The target is a TetR/AcrR family transcriptional regulator from Actinomycetes: MARDTRQRMIAQAALLFRGRGYAGTGIREIAEAAGANRGVIYHHFPGGKAEVATEVLASVDSMVSPAIAAVCATQDPVPAMHAILAATKFVMTGGEQPPGCTVAAITLGAGPDEPALHTLTRDIFRRWRTPFRECLQRNGFDDDTATNLATLLIAGMEGALVLCRAEDTTEPLDQVAAALEHALTRTN

The starting design was a 68-residue minibinder: MKTRKEKIREKLDQLIAGARFLESQVEQLAEAVDADDEDAIDRALSHIEDLLRKMRKVVEEIVELARE

Predicted structure:
């Protein structure tokens, strides 16, 4: 089974999209990073870069969504928020590429003529917020406040990653965590 | 300026995060095997390999900090 080649292409594409943006990453670069040629990529992904991006989104979400759900199901809001931001630091910083979120990179780089990518990224960001919103609701937050704070968690995470990249440090993630802790302990 | 102890604690938080991802992906692999879902098996295995590599690097960083 050719699991290594296809999965290497997906993994390398995810990293390149994170580091160079979706629009700035070409099929040739993905092939080189995966140790393959362009023909091999088109064999696995006849739809080209957009099909690669679809598979990248499925792969990233299959890792992140279950982890967020598990943390939110077992912990109160403050420790769950800290666990989610620690997970962000572990997954989305470090390595050969600058800090960043692959889903965000595809969101920002996909054009209006790629509506399938728009739908997929929208649904992923909704899936990431839902367990935390539900955790908040179980802990006495009203529906509007829970929605706003879950949105703030993901928006703060994404904004912090931009700052991490610009400043060459992960401190912005710690600063967002501290601000969210205040919001979570003063809002009820 | 962060102390060595504070730097090590941050790395431990990352390692704990990695362990949580690993447990989740092993569960995903088990479900994929039960369903005979070849694509899901390949995805979970790829994630497990990447997580183990990242966790090894974090452990190496902790070892280096502990020697300072």
């Amino acid at each position: 089974m050719a699991r290594d080649t296809r999965q290497r292409m997906i993994a390398q594409a995810a990293l390149l999209f994170r580091g160079r943006g979706y629009a700035g990453t070409g099929i040739r670069e993905i092939a080189e990073a995966a140790g393959a040629n362009r023909g091999v990529i088109y064999h696995h992904f006849p739809g080209g870069k957009a099909e690669v991006a679809t598979e990248v989104l499925a792969s990233v979400d299959s890792m992140v969504s279950p982890a967020i759900a598990a943390v939110c199901a077992t912990q109160d809001p403050v420790p769950a928020m800290h666990a989610i931001l620690a997970a962000t630091k572990f997954v989305m910083t470090g390595g050969e590429q600058p800090p960043g979120c692959t889903v965000a990179a595809i969101t920002l780089g996909a054009g209006p003529d790629e509506p399938a990518l728009h739908t997929l990224t929208r649904d992923i960001f909704r899936r990431w917020r839902t367990p935390f919103r539900e955790c908040l609701q179980r802990n006495g937050f009203d529906d509007d406040t829970a929605t706003n704070l879950a949105t703030l968690l993901i928006a703060g995470m994404e904004g912090a990653l931009v700052l991490c990249r610009a400043e060459d440090t992960t401190e912005p993630l710690d600063q967002v965590a501290a601000a969210l802790e205040h919001a979570l302990t003063r809002t009820n | 300026m962060k102390t060595r102890k504070e730097k090590i604690r941050e790395k431990l938080d990352q390692l704990i995060a990695g362990a949580r991802f690993l447990e989740s992906q092993v569960e995903q692999l088990a479900e994929a095997v039960d369903a005979d879902d070849e694509d899901a098996i390949d995805r979970a295995l790829s994630h497990i390999e990447d997580l183990l590599r990242k966790m090894r690097k974090v452990v190496e960083e902790i070892v280096e900090l502990a020697r300072e």

The site was a mostly helical surface of the target. Met63, Ala67, Ala87, Phe90 and Val91 formed a nonpolar patch, with Ser59 and Ser62 beside it and charged residues such as Arg3, Arg6, Lys89 and Asp174 farther out. The binder laid two helices against this surface. All structures and outcomes here were computed, with each predicted complex judged at its interface, and none was measured. Each round was built on and compared with the baseline, the best design so far.

Round 1 made S24I and Q25F in the binder's first helix. Ser24 had only grazed the target's Pro66 and Ala67, while Gln25 hydrogen-bonded to the backbone of target Ser62. The pair came out far behind in the prediction. Ile24 rested against Pro66 and Ala67, and Phe25 against target Met63, but the binder's His47 and Leu51 both lost touch with that methionine. Phenylalanine cannot make glutamine's hydrogen bond, and the added bulk may have displaced the second helix.

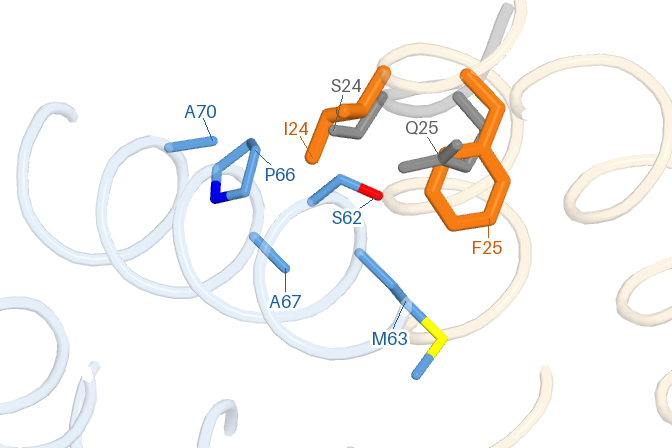
S24I and Q25F near target Ser62, Met63, Pro66 and Ala67, with old side chains in gray, new ones in orange and target residues in blue. Dashes in these pictures mark polar contacts in a single prediction; the text follows the consensus of the predictions, so the two can differ.

Round 2 tried L51F in the second helix, where Leu51 lay against the target's Met63 and Phe90. The result was a predicted loss. Phe51 reached the same partners, so the contacts offered no explanation, though a rigid ring may have fitted this space less well than an aliphatic chain.

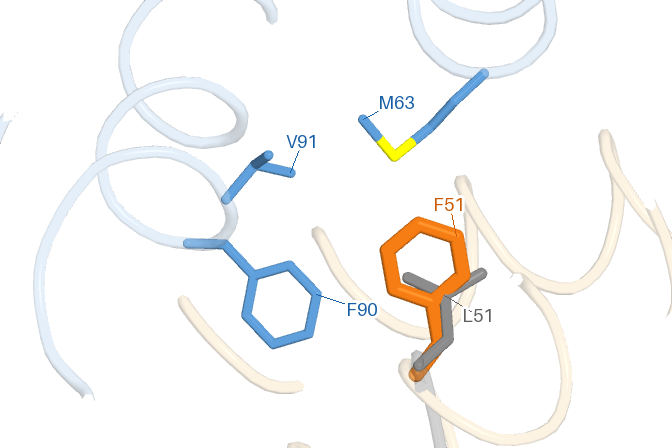
L51F beside target Met63, Phe90 and Val91.

Round 3 paired D39R with L51I, both in the second helix. Asp39 had no stable partner, and Leu51 still touched target Met63 and Phe90. This design was superior by the score and became the baseline. Ile51 kept both contacts, while Arg39 leaned on target Arg6 despite their shared charge. The binder's Gln28 and Lys54 gained hydrogen bonds to the target backbone at Ser62 and Val91, respectively. Isoleucine, which branches closer to the backbone, may have seated the helix better, but this round could not separate the mutations.

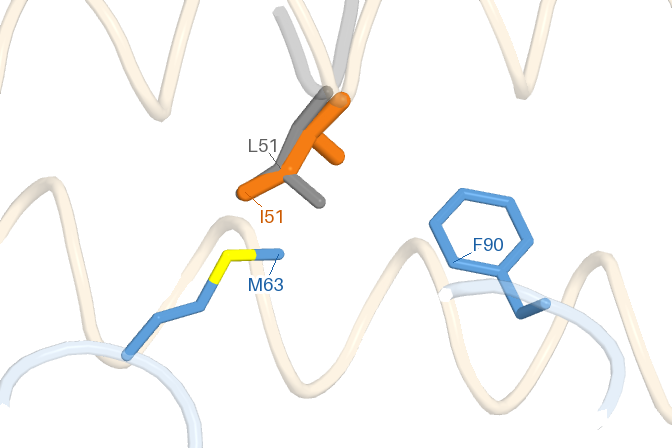
L51I with target Met63 and Phe90.

Round 4 made R20V in the first helix, where Arg20 had brushed the target's Val71, Gln75 and Ala83. The mutation was expected to enhance affinity and was carried forward. Val20 settled against target Ala67, the binder's Lys54 gained nonpolar contact with target Val91 and Thr93, and binder Lys57 also reached Thr93. A compact hydrophobic side chain probably suited the edge of the patch better than a long, charged one.

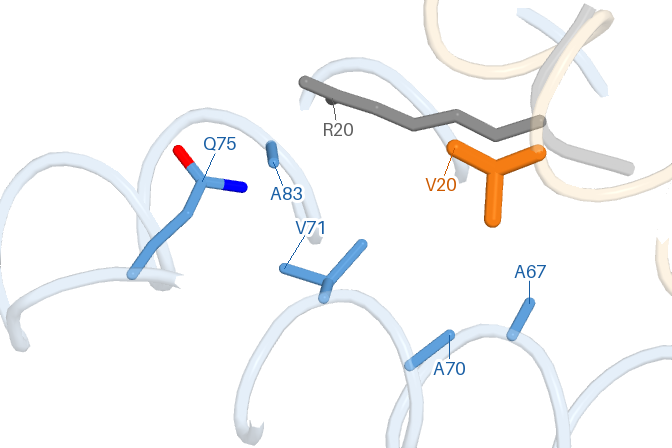
R20V among target Ala67, Ala70, Val71, Gln75 and Ala83.

Round 5 combined S46Y and E64A in the second helix. Ser46 touched target Gln7, and Glu64 had no lasting contact. The design came out level in the prediction, leaving the baseline in place. Tyr46 kept Gln7 and extended to target Ala11, Ala64 stayed clear of the target, and the binder's His47 lost its hydrogen bond to target Ser62.

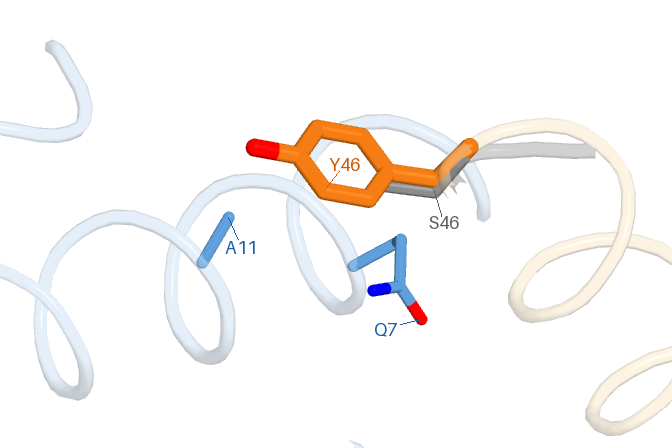
S46Y next to target Gln7 and Ala11.

Round 6 took S46Y alone, again replacing the serine that touched target Gln7. The score was essentially unchanged. The same contact with Ala11 appeared and the same His47 hydrogen bond vanished, so the extra packing may simply have offset the lost bond. Comparison with round 5 suggested that E64A had mattered little.

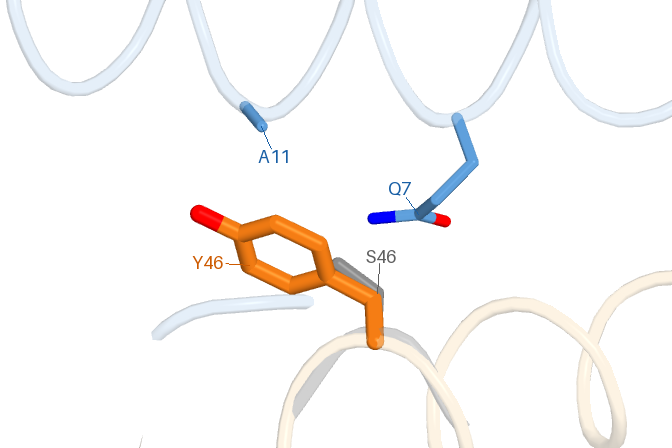
S46Y as a single mutation, with target Gln7 and Ala11.

Round 7 tested I41T at a second-helix position with no consistent target contact. There was no clear predicted gain or loss, and the mutation was not kept. Thr41 made no steady contact either, which probably explained the indifference, although the binder's Val20 now touched target Val71 and its Glu38 touched target Arg3.

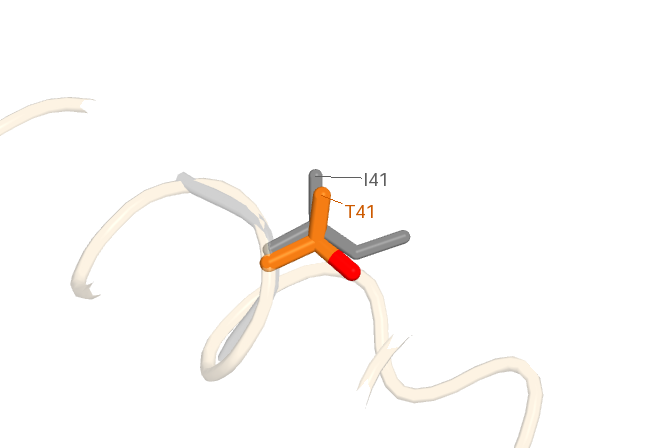
I41T, with no target residue close enough to be drawn.

Round 8 introduced E10D in the first helix and K57I in the second. In the baseline, Glu10 formed a salt bridge with target Lys89 while sitting near the like charge of target Asp174, and Lys57 lay against target Thr93. The pair came out ahead in the prediction, and both mutations joined the baseline. Asp10 kept the salt bridge and added close packing with Lys89, though it remained near Asp174. Ile57 held on to Thr93, while binder Val58 lost it, and binder Glu49 gained a salt bridge to target Arg3. The shorter acid may have fitted more snugly, or isoleucine may have better matched threonine's methyl group; neither was tested alone.

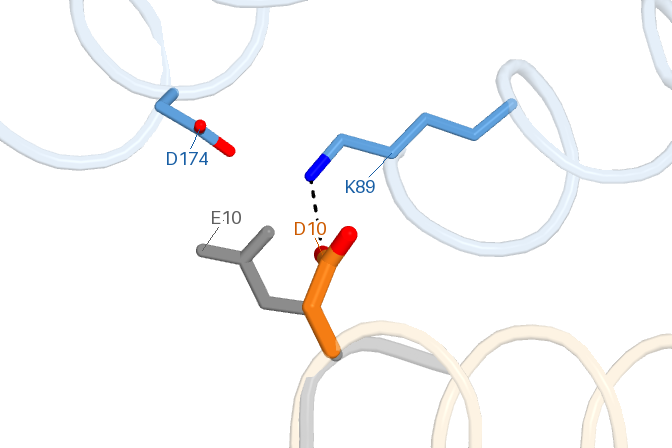
E10D with target Lys89 and Asp174.

Round 9 made R39Q, removing the binder arginine that rested against target Arg6. Predicted affinity stayed about the same, as did the baseline. Gln39 only skimmed Arg6, so any relief from charge repulsion may have been balanced by lost contact.

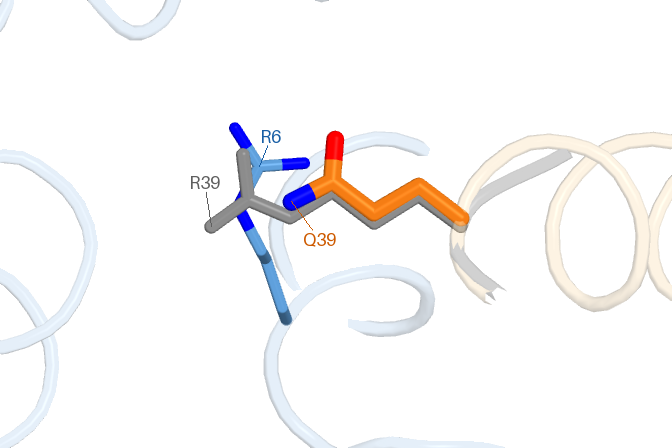
R39Q near target Arg6.

Round 10 replaced that same arginine, still beside target Arg6, with the original residue through R39D. This too was a tie by the score, so Arg39 remained. Asp39 made only glancing contact with target Arg3 and Gln7. With positive, neutral and negative side chains performing alike, position 39 seemed unimportant, which pointed to L51I as the likelier source of the gain in round 3.

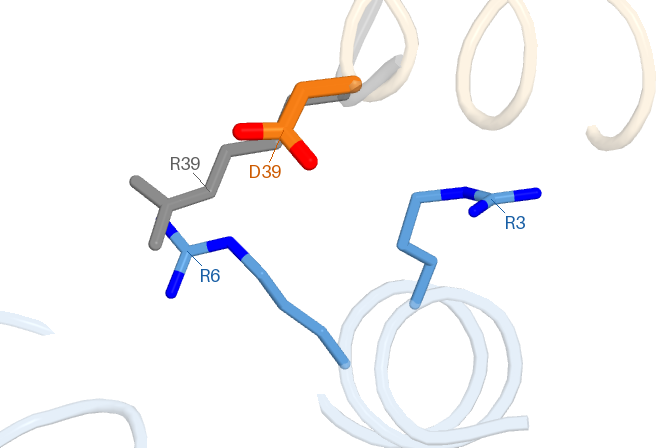
R39D near target Arg3 and Arg6.

Round 11 combined F21L in the first helix with K54F in the second. Phe21 had spanned the target's Met63, Ala67, Ala87, Phe90 and Val91, while Lys54 lay along target Phe90 and Thr93 and hydrogen-bonded to the Val91 backbone. The predicted loss was large. Leu21 no longer reached Met63 or Ala67, and Phe54 retained only Phe90. Binder Val20 also lost Ala67, and binder Asp10 lost its salt bridge. An underfilled patch and a missing hydrogen bond were both plausible causes.

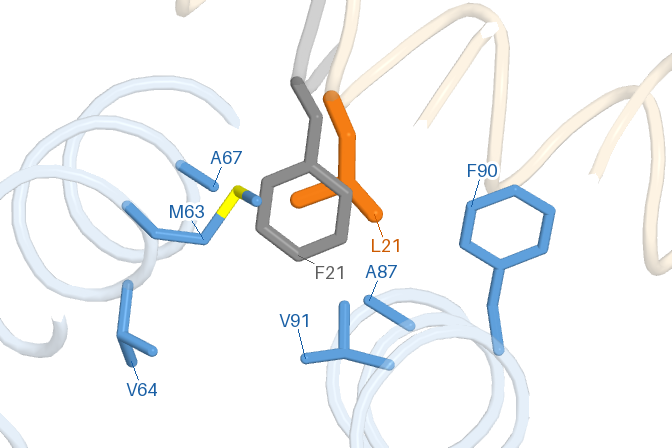
F21L against target Met63, Ala67, Ala87, Phe90 and Val91.

Round 12 paired F21W with E49R, changing the phenylalanine that covered the nonpolar patch and the glutamate that formed a salt bridge with target Arg3. These mutations were expected to reduce affinity. Trp21 kept most of the patch but lost target Phe90. Arg49 merely brushed target Asp4, and binder Asp42 took over the salt bridge to Arg3. The larger ring may have fitted poorly, although the charge reversal could equally have been responsible.

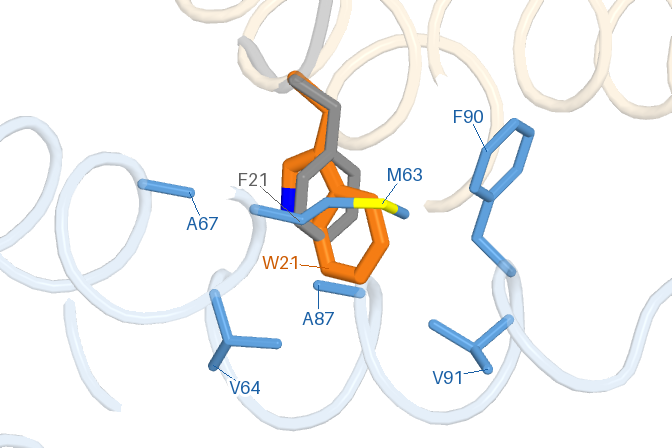
F21W against target Met63, Ala67, Ala87, Phe90 and Val91.

Round 13 applied S24I and Q25F to the current baseline, in which Ser24 grazed target Pro66 and Gln25 still bonded to the backbone of target Ser62. The design was inferior by the score. Ile24 met target Pro66 and Ala67, and Phe25 met Ser62 and target Met63. In the second helix, however, Asp42 lost target Gln7, Arg43 lost target Ser59, and His47 lost its bond to the Ser59 backbone. As in round 1, bulk on one helix seemed to loosen the other.

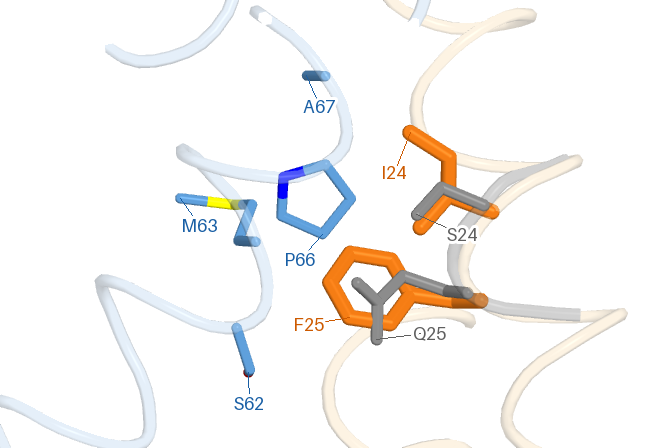
S24I and Q25F with target Ser62, Met63, Pro66 and Ala67.

Round 14 made K2Y in the binder's N-terminal loop and D42H in its second helix. Lys2 had a salt bridge to target Asp174 but sat near target Lys89, and Asp42 touched target Gln7 but sat near target Asp4. The prediction showed no real difference, and neither mutation was kept. Tyr2 hydrogen-bonded to Asp174, and His42 rested on Asp4. Removing the like-charge pairings may have been offset by giving up the salt bridge.

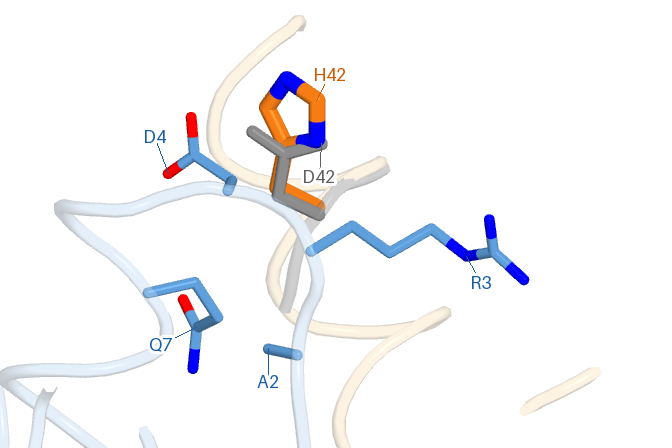
D42H near target Arg3, Asp4 and Gln7.

Round 15 combined K2R with Q14F. Lys2 was paired with target Asp174, and Gln14, in the first helix, lay against target Lys89. This design fell well behind the baseline in the prediction. Arg2 found no stable partner, and Phe14 contacted target Phe90 instead of Lys89. Binder Asp10 lost its salt bridge, and binder Ala17 lost target Ala87. The polar network around Lys89 and Asp174 appeared to have come apart, though either mutation could have triggered that.

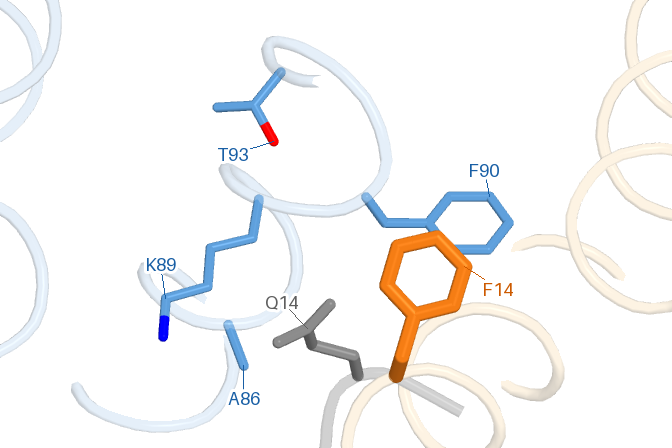
Q14F among target Ala86, Lys89, Phe90 and Thr93.

Round 16 made A17I and Q28R in the first helix. Ala17 sat against target Ala87, and Gln28 hydrogen-bonded to the backbone of target Ser62. The outcome was a predicted loss. Ile17 broadened its contact to include target Ala86 and Phe90, while Arg28 gave up the hydrogen bond and only brushed target Pro66. Crowding at position 17, the missing bond, or both may have outweighed the added packing.

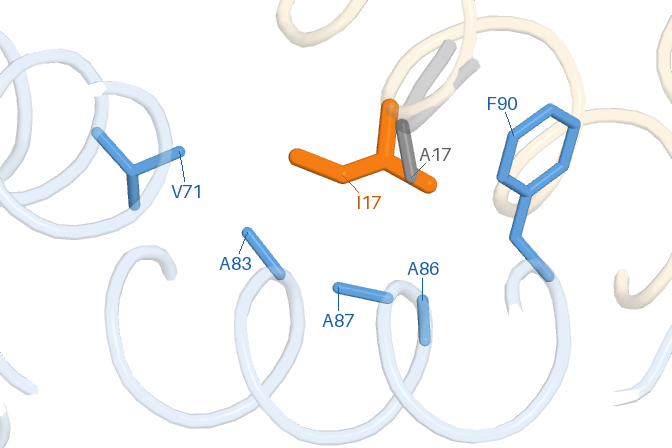
A17I near target Ala86, Ala87 and Phe90.

The best design overall was therefore the one from round 8, which carried E10D, R20V, D39R, L51I and K57I and stood far ahead of the start in the prediction: MKTRKEKIRDKLDQLIAGAVFLESQVEQLAEAVDADDERAIDRALSHIEDILRKMRIVVEEIVELARE

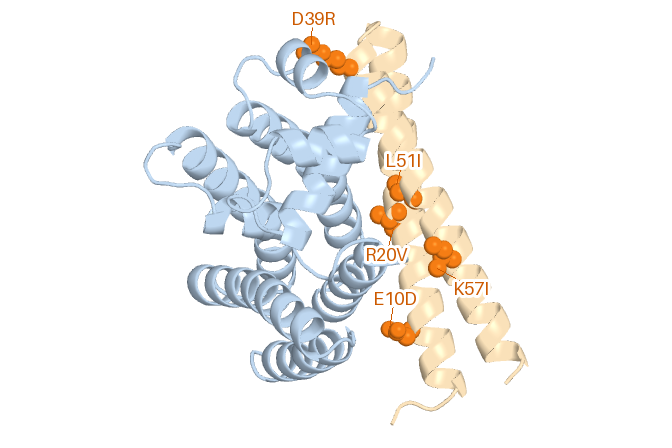
The whole final complex, with the target in pale blue, the binder in pale orange and side chains that differ from the start as orange spheres.

The predictions favored a binder that covered the target's nonpolar patch with closely fitting side chains. Binder Phe21 was central, and designs with leucine or tryptophan there scored lower, though each carried another mutation. At binder position 51, against target Met63 and Phe90, isoleucine appeared best and phenylalanine poorest. Valine suited position 20, and the best design kept a small alanine at 17 and had isoleucine at 57, beside target Thr93.

Around that core, the predictions favored keeping the polar anchors: binder Gln25, Gln28 and His47 bonded to target Ser62 or Ser59, and binder Lys54 bonded to the backbone of target Val91. The best design also matched charges, pairing its Asp10, Glu49 and Lys2 with the target's Lys89, Arg3 and Asp174, respectively. Binder positions 39, 41, 46 and 64 tolerated the changes tried without benefiting from them. The pattern to avoid was added bulk at the expense of these anchors, as in the designs with large hydrophobic residues at binder positions 14, 17, 24, 25 or 54, where new nonpolar contacts repeatedly came with a predicted loss.